# Substitutions in a minibinder against carbamoyl-phosphate synthase subunit L

The surface this binder covers on bacterial carbamoyl-phosphate synthase subunit L is made mostly of beta strands, with a few loop residues alongside. The strands offer backbone hydrogen bonds, and their side chains form a largely hydrophobic patch with polar and charged neighbors. All structures and binding effects described here come from computation, not measurement.

Target sequence, possibly one domain of the subunit: MLEQMIKAVAKKLIAQEYPHVKLPAVVYATVSKAAQLGETFELEELVIHNDETGSSYKGHITAHWNEYTLTVVDRFGNVDETFPALPGVRSKAQYKAGAVVAVALAYGDSPAIIGEVQL

Starting minibinder, 85 residues: SLRLFLPKEYVYDLINTNFNLIIEKDGKTILIFRISSKLLSEDEDGIELELEATAIDSKGNEIPVSISSSDGEEEVVFTFTGFNN

Predicted complex (target, then binder):
């Protein structure tokens, strides 16, 4: 089919002329929904020293994962309609609804929040 | 005072968040700290955090405590004071 040949040539041309299209991208997004998950992560085998008695204790840290829905925006904070909403984005860090974050978009991978930014 | 010795690689999972530190003696929980952290600054020499903590005693009472941090080469040390009252 001529259509299949056109697609094959276009794919090859894009890869040859515009290799950066397959590189990770960073976009801005607003946090449109935020939820703390019941799932936790743990940092174990911590040492605590009591200065008054000289004793040492063992300990661990527990914290909750968070899940965010993100809306991609341009550098002026306007919704970028070329992107769908990004649901189910997990992060250990806390962000409030309405916060603006930088997001790494990698080919084939889940979006990852880099951090909060100010536009 | 109590001092928590925290490997530096763990600190990045604990900035701008809330977490619990569970302290054990002989396999039994003796004290829980609820800790809140906020990143104030970061440079090549270290991280500055704003920390707040409350202690949770065996009866479940929340008691405000003082918490501070200091950097070492391999560890960050959190120091908790004023909580045994």
């Amino acid at each position: 089919m001529l259509e299949q040949m056109i697609k094959a040539v276009a794919k090859k041309l894009i890869a040859q002329e515009y290799p950066h299209v397959k590189l990770p991208a960073v976009v801005y997004a607003t946090v449109s929904k935020a939820a703390q998950l019941g799932e936790t992560f743990e940092l174990e085998e911590l040492v605590i020293h009591n200065d008054e008695t000289g004793s040492s204790y063992k300990g661990h840290i527990t914290a909750h994962w968070n899940e965010y829905t993100l809306t991609v925006v341009d550098r002026f904070g306007n919704v970028d309609e070329t992107f769908p909403a990004l649901p189910g984005v997990r992060s250990k860090a806390q962000y409030k609804a309405g916060a603006v974050v930088a997001v790494a978009l990698a080919y084939g991978d889940s979006p990852a929040i880099i951090g909060e930014v100010q536009l | 005072s109590l001092r928590l010795f925290l490997p530096k690689e763990y600190v990045y999972d604990l900035i701008n968040t809330n977490f619990n530190l569970i302290i054990e003696k002989d396999g039994k929980t003796i004290l829980i700290f609820r800790i809140s952290s906020k990143l104030l600054s970061e440079d090549e020499d270290g991280i500055e955090l704003e920390l707040e903590a409350t202690a949770i005693d065996s009866k479940g009472n929340e008691i405000p405590v003082s918490i501070s941090s200091s950097d070492g080469e391999e560890e960050v040390v959190f120091t908790f004071t004023g909580f045994n009252n």

The binder's first strand pairs with target V47 and H49, and its second with target K58, H60 and T62. The helix between them rests on target F41, L43, L46, I61 and K92. Each candidate is built on and compared with the template, meaning the best design so far. Substitutions always refer to the binder.

## L4M/I30V

This pair leaves predicted binding about the same. In the first strand, methionine keeps L4's contact with target I48 but trades L46 for I61. In the third, the shorter V30 no longer reaches target Y57, and binder F5 also loses its backbone hydrogen bond to target V47. The patch seems to tolerate some hydrophobic rearrangement. The starting design remains the template.

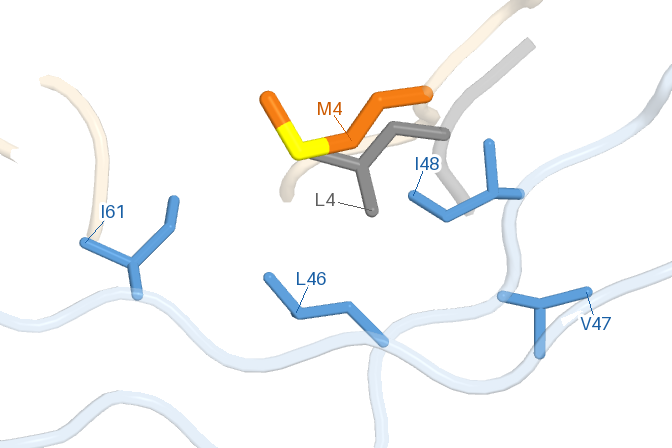
L4M, with the old side chain in gray, the new one in orange, and target L46, V47, I48 and I61 in blue. These views use one predicted model apiece and draw its polar contacts as dashes; some don't hold up in repeat predictions, and the text doesn't count them.

## L6K/D13H

L6K/D13H is predicted to diminish binding greatly. Binder L6 lies against target L46, whereas lysine finds no lasting partner, plausibly because its charge suits that greasy spot poorly. On the helix, H13 trades target F41 for L43 and hydrogen-bonds to the backbone of target K92, while binder S1 loses its hydrogen bonds to target D51. Either substitution could contribute, and neither is kept.

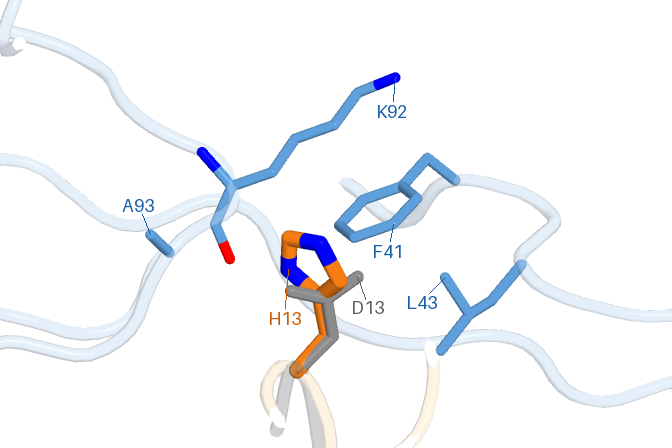
D13H near target F41, L43 and K92, with the old binder laid onto the new pose.

## L4Y/L14V

These substitutions are predicted to diminish binding. Tyrosine retains L4's contacts with target L46 and I48, but the helix's V14 only grazes target L43 and I61, which leucine covers. Binder F5 also loses its pairing with target V47. Extra bulk in one place and too little in another may spoil the fit, and the template stands.

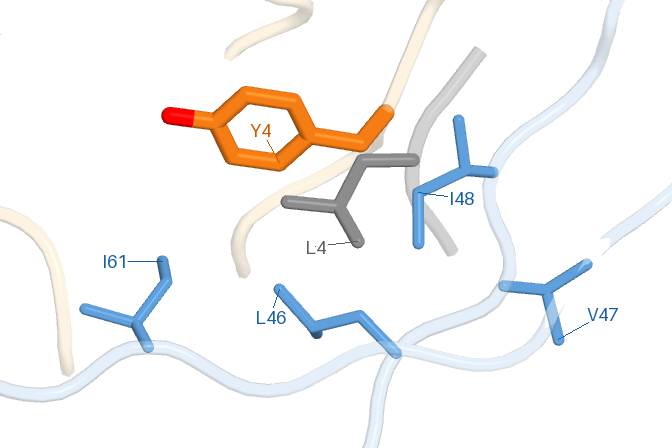
L4Y beside target L46, V47, I48 and I61.

## L6K/E24D

Here predicted binding diminishes sharply. The binder cannot be placed reliably, so there are no new contacts to read. In the template, L6 touches target L46 and E24 pairs with the backbone of target K58. A second large loss involving L6K casts suspicion on the lysine without isolating it. The pair is dropped.

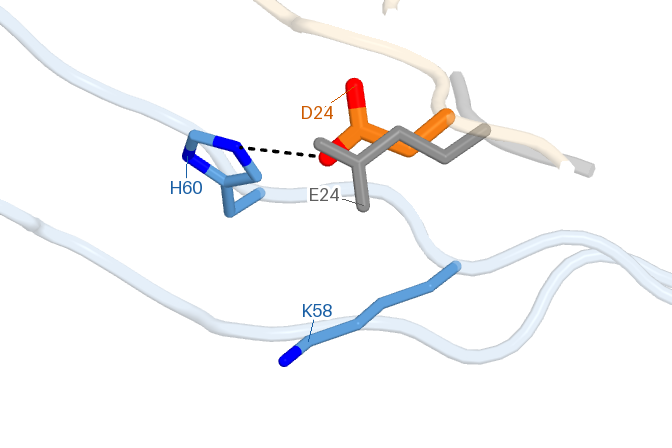
E24D with target K58 and H60.

## L2Q/L6E

L2Q/L6E is predicted to diminish binding and is set aside. Binder L2 normally contacts target I48 and N50, and binder L6 contacts target L46; neither polar replacement holds a steady contact. The binder settles differently, losing backbone bonds to target H49 and D51. The leucines probably help hold the first strand where it can pair.

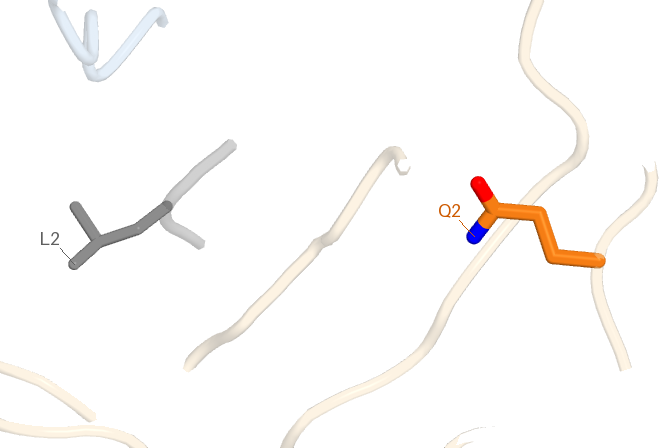
L2Q, with the old binder laid onto the new pose and no target residue near enough to draw.

## R3M/F19W

Predicted binding is essentially unchanged, as is the template. Methionine gives up R3's salt bridge to target D51 but still touches that residue and pairs with target H49. In the second strand, W19 keeps target I61 and loses A63. The salt bridge looks dispensable here, although new contacts, such as binder L2 with target Y57, may compensate.

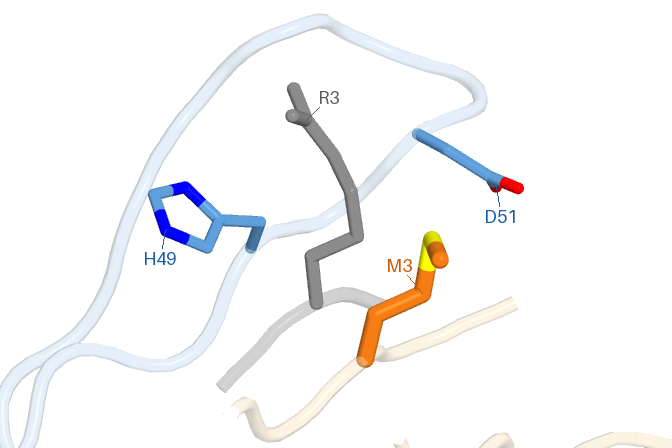
R3M beside target H49 and D51.

## R3E/L4Y

This candidate is predicted to diminish binding severely and is discarded. No trustworthy arrangement of the complex emerges. Judging from the template, glutamate would replace R3's attraction to target D51 with repulsion, while tyrosine would add bulk over target L46 and I48.

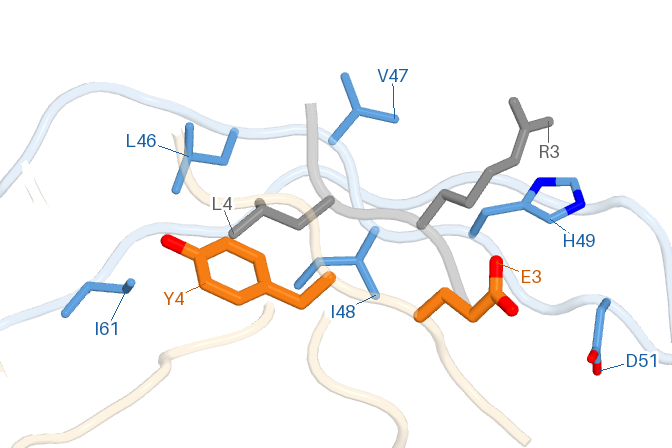
R3E and L4Y with target L46, I48, H49 and D51.

## R3E/N16L

R3E/N16L is also predicted to diminish binding greatly, again with no dependable placement. Template N16, in the second strand, only brushes target Q94, whereas R3 forms the salt bridge to target D51. Because neutral methionine is tolerated at position 3 and both glutamate candidates fare badly, charge repulsion is a reasonable inference, though R3E is never tested alone. The template is retained.

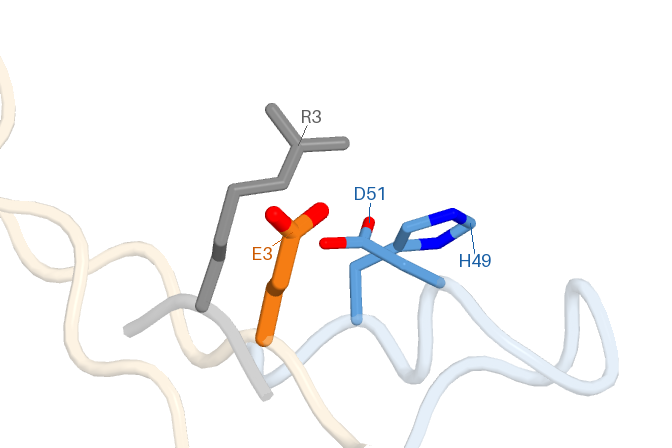
R3E near target H49 and D51, with the variant laid onto the template's pose.

## Y10H/E24D

With Y10H/E24D, predicted binding holds roughly steady. The helix's smaller H10 keeps target L43 but loses L46, and the first strand sheds contacts with target L46, V47 and I48; the contacts do not explain why this costs so little. D24 preserves the backbone bond to target K58, which points further toward L6K as the trouble in L6K/E24D. Neither substitution is adopted.

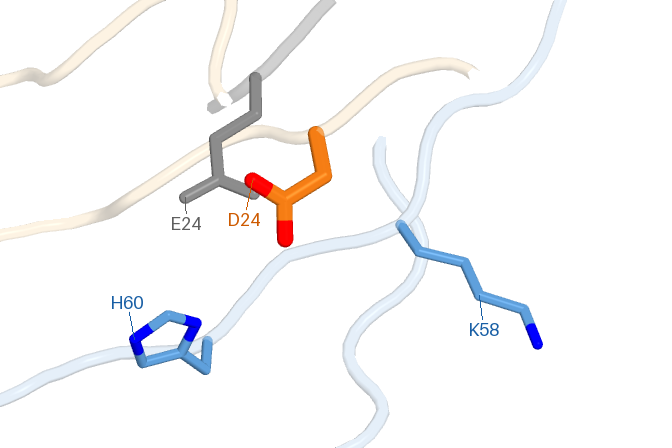
E24D beside target K58 and H60.

## L2I/F5L

These substitutions make little difference to predicted binding and are not kept. I2 retains target N50 but loses I48. L5 maintains the backbone bond to target V47 and adds contact with H49. Strand pairing uses main-chain atoms, so it can survive a change of side chain.

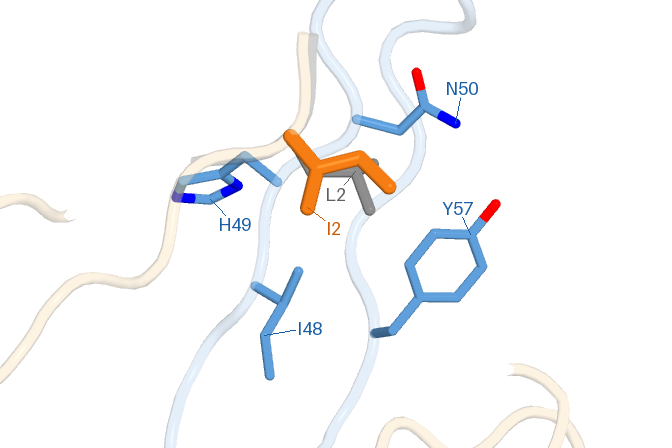
L2I with target I48, H49, N50 and Y57.

## S1T/N20I

The prediction for S1T/N20I is neutral. Threonine keeps the backbone bond to target D51, while its side-chain hydrogen bond goes to target E52 instead of D51. I20 pairs with target T62 just as asparagine does. Both positions appear to work largely through the backbone, and the template stays.

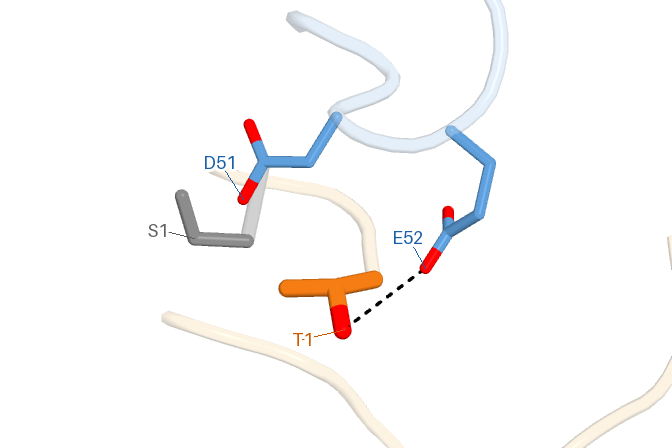
S1T beside target D51 and E52.

## L4Y/I23Y

Together, these are predicted to diminish binding steeply, and they are rejected. The modelled complex is too uncertain to interpret. In the template, L4 and I23 both touch target I48, from different strands, and I23 also meets target Y57. Two large rings might overcrowd that shared space.

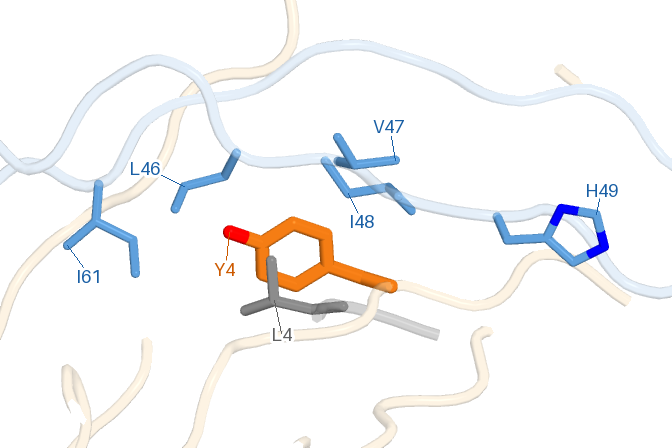
L4Y near target L46, I48 and I61, with the variant laid onto the template's pose.

## S1G/I23V

Predicted binding stays about level. Glycine keeps the backbone bond to target D51 but loses serine's other hydrogen bonds. V23 still reaches target I48 and Y57, and binder L21 gains contact with target I48 and G59. A smaller branched side chain apparently suffices at position 23. The starting design is still the template.

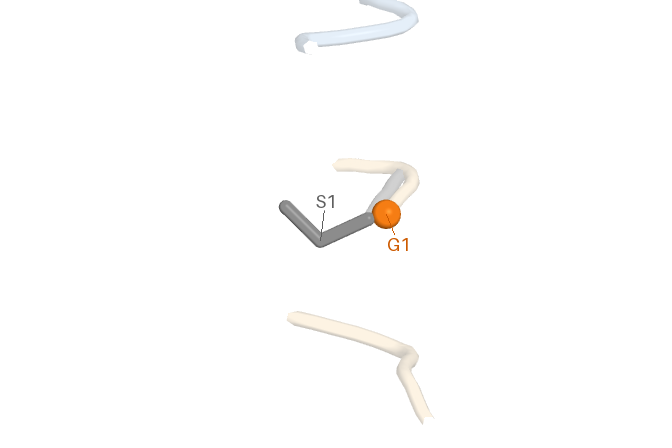
S1G, with the old binder laid onto the new pose and no target residue close enough to show.

## S41E/E42I

S41E/E42I is predicted to boost binding and becomes the template. Both positions lie in the third strand, and neither has a lasting target contact before or after. Elsewhere, binder N18 gains contact with target Q94. An indirect effect on the binder's fold is possible, since isoleucine favors strands, but the contacts establish neither the cause nor which substitution matters.

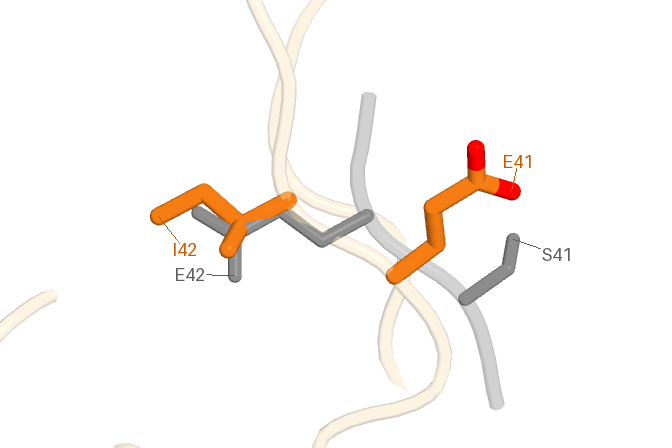
S41E and E42I, with no target residue near enough to draw.

## L2F/F19I

Against the new template, L2F/F19I is predicted to diminish binding greatly. F2 keeps target I48 and N50 and adds Y57. I19 touches target I61 and A63, where this template's F19 touches only I61. Binder L6 does lose target L46, but the contacts hardly explain so large a drop: touching more residues need not mean fitting better. The pair is not kept.

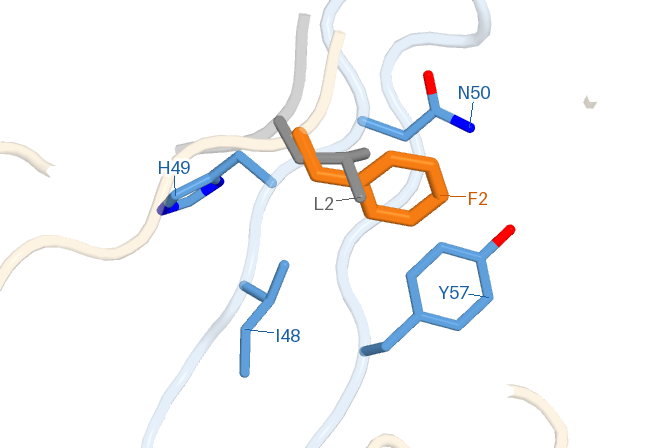
L2F with target I48, H49, N50 and Y57.

## T17V/R34K

This pair is predicted to boost binding and is carried forward. In the second strand, T17 only skims target K92, A93 and Q94, whereas valine settles against K92. Replacing a hydroxyl with a methyl may suit the hydrocarbon stem of that lysine. Binder D13 meanwhile shifts its packing from target K92 to F41. Position 34, in the third strand, has no steady target contact with either side chain, but its contribution cannot be excluded.

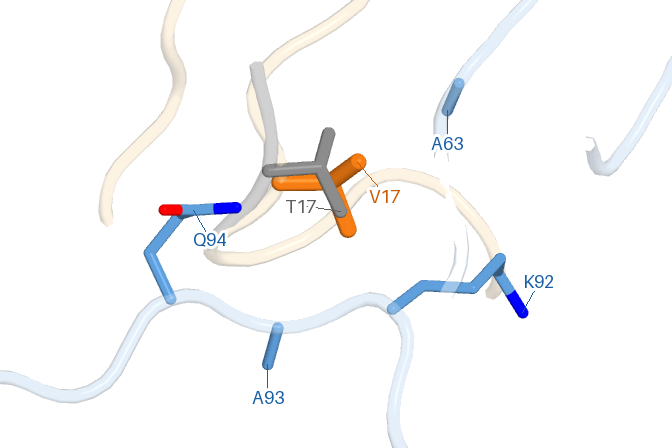
T17V beside target A63, K92, A93 and Q94.

## The design with T17V/R34K/S41E/E42I

The best design overall has this sequence: SLRLFLPKEYVYDLINVNFNLIIEKDGKTILIFKISSKLLEIDEDGIELELEATAIDSKGNEIPVSISSSDGEEEVVFTFTGFNN

Together, its four substitutions are predicted to boost binding over the start, and its interface is modelled with confidence. The original main contact residues all remain. Binder N16 now forms a backbone bond with target Q94, V17 and N18 lie against the same target loop, and binder D13 and E24 form salt bridges with target K92 and K58, respectively.

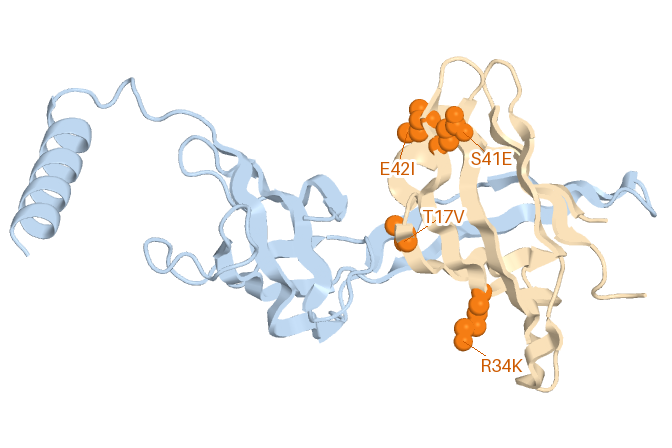
The whole complex, with the target in pale blue, the binder in pale orange, and the T17V/R34K/S41E/E42I side chains as orange spheres.

## What this target wants from a binder

The predictions favor two stretches of backbone pairing: binder positions 1, 3 and 5 with target D51, H49 and V47, and positions 20, 22 and 24 with target T62, H60 and K58. Side chains at 1, 5, 20 and 24 have some latitude. Position 3 accepts arginine or methionine, while glutamate beside target D51 looks best avoided.

Over the hydrophobic patch, the favored design keeps leucines at binder positions 2, 4, 6, 14 and 21, aromatic rings at 10 and 19, and a branched aliphatic residue at 23. Several conservative changes are neutral. Candidates with a charge at 6, tyrosine at 4 or 23, glutamine or phenylalanine at 2, valine at 14 or isoleucine at 19 fare worse, although paired substitutions leave individual blame uncertain.

The predicted gains come from outside that patch: V17 beside target K92, together with K34, and the E41/I42 pair away from the interface. The predictions thus favor preserving the strand pairing and hydrophobic center while refining the rim and the supporting fold.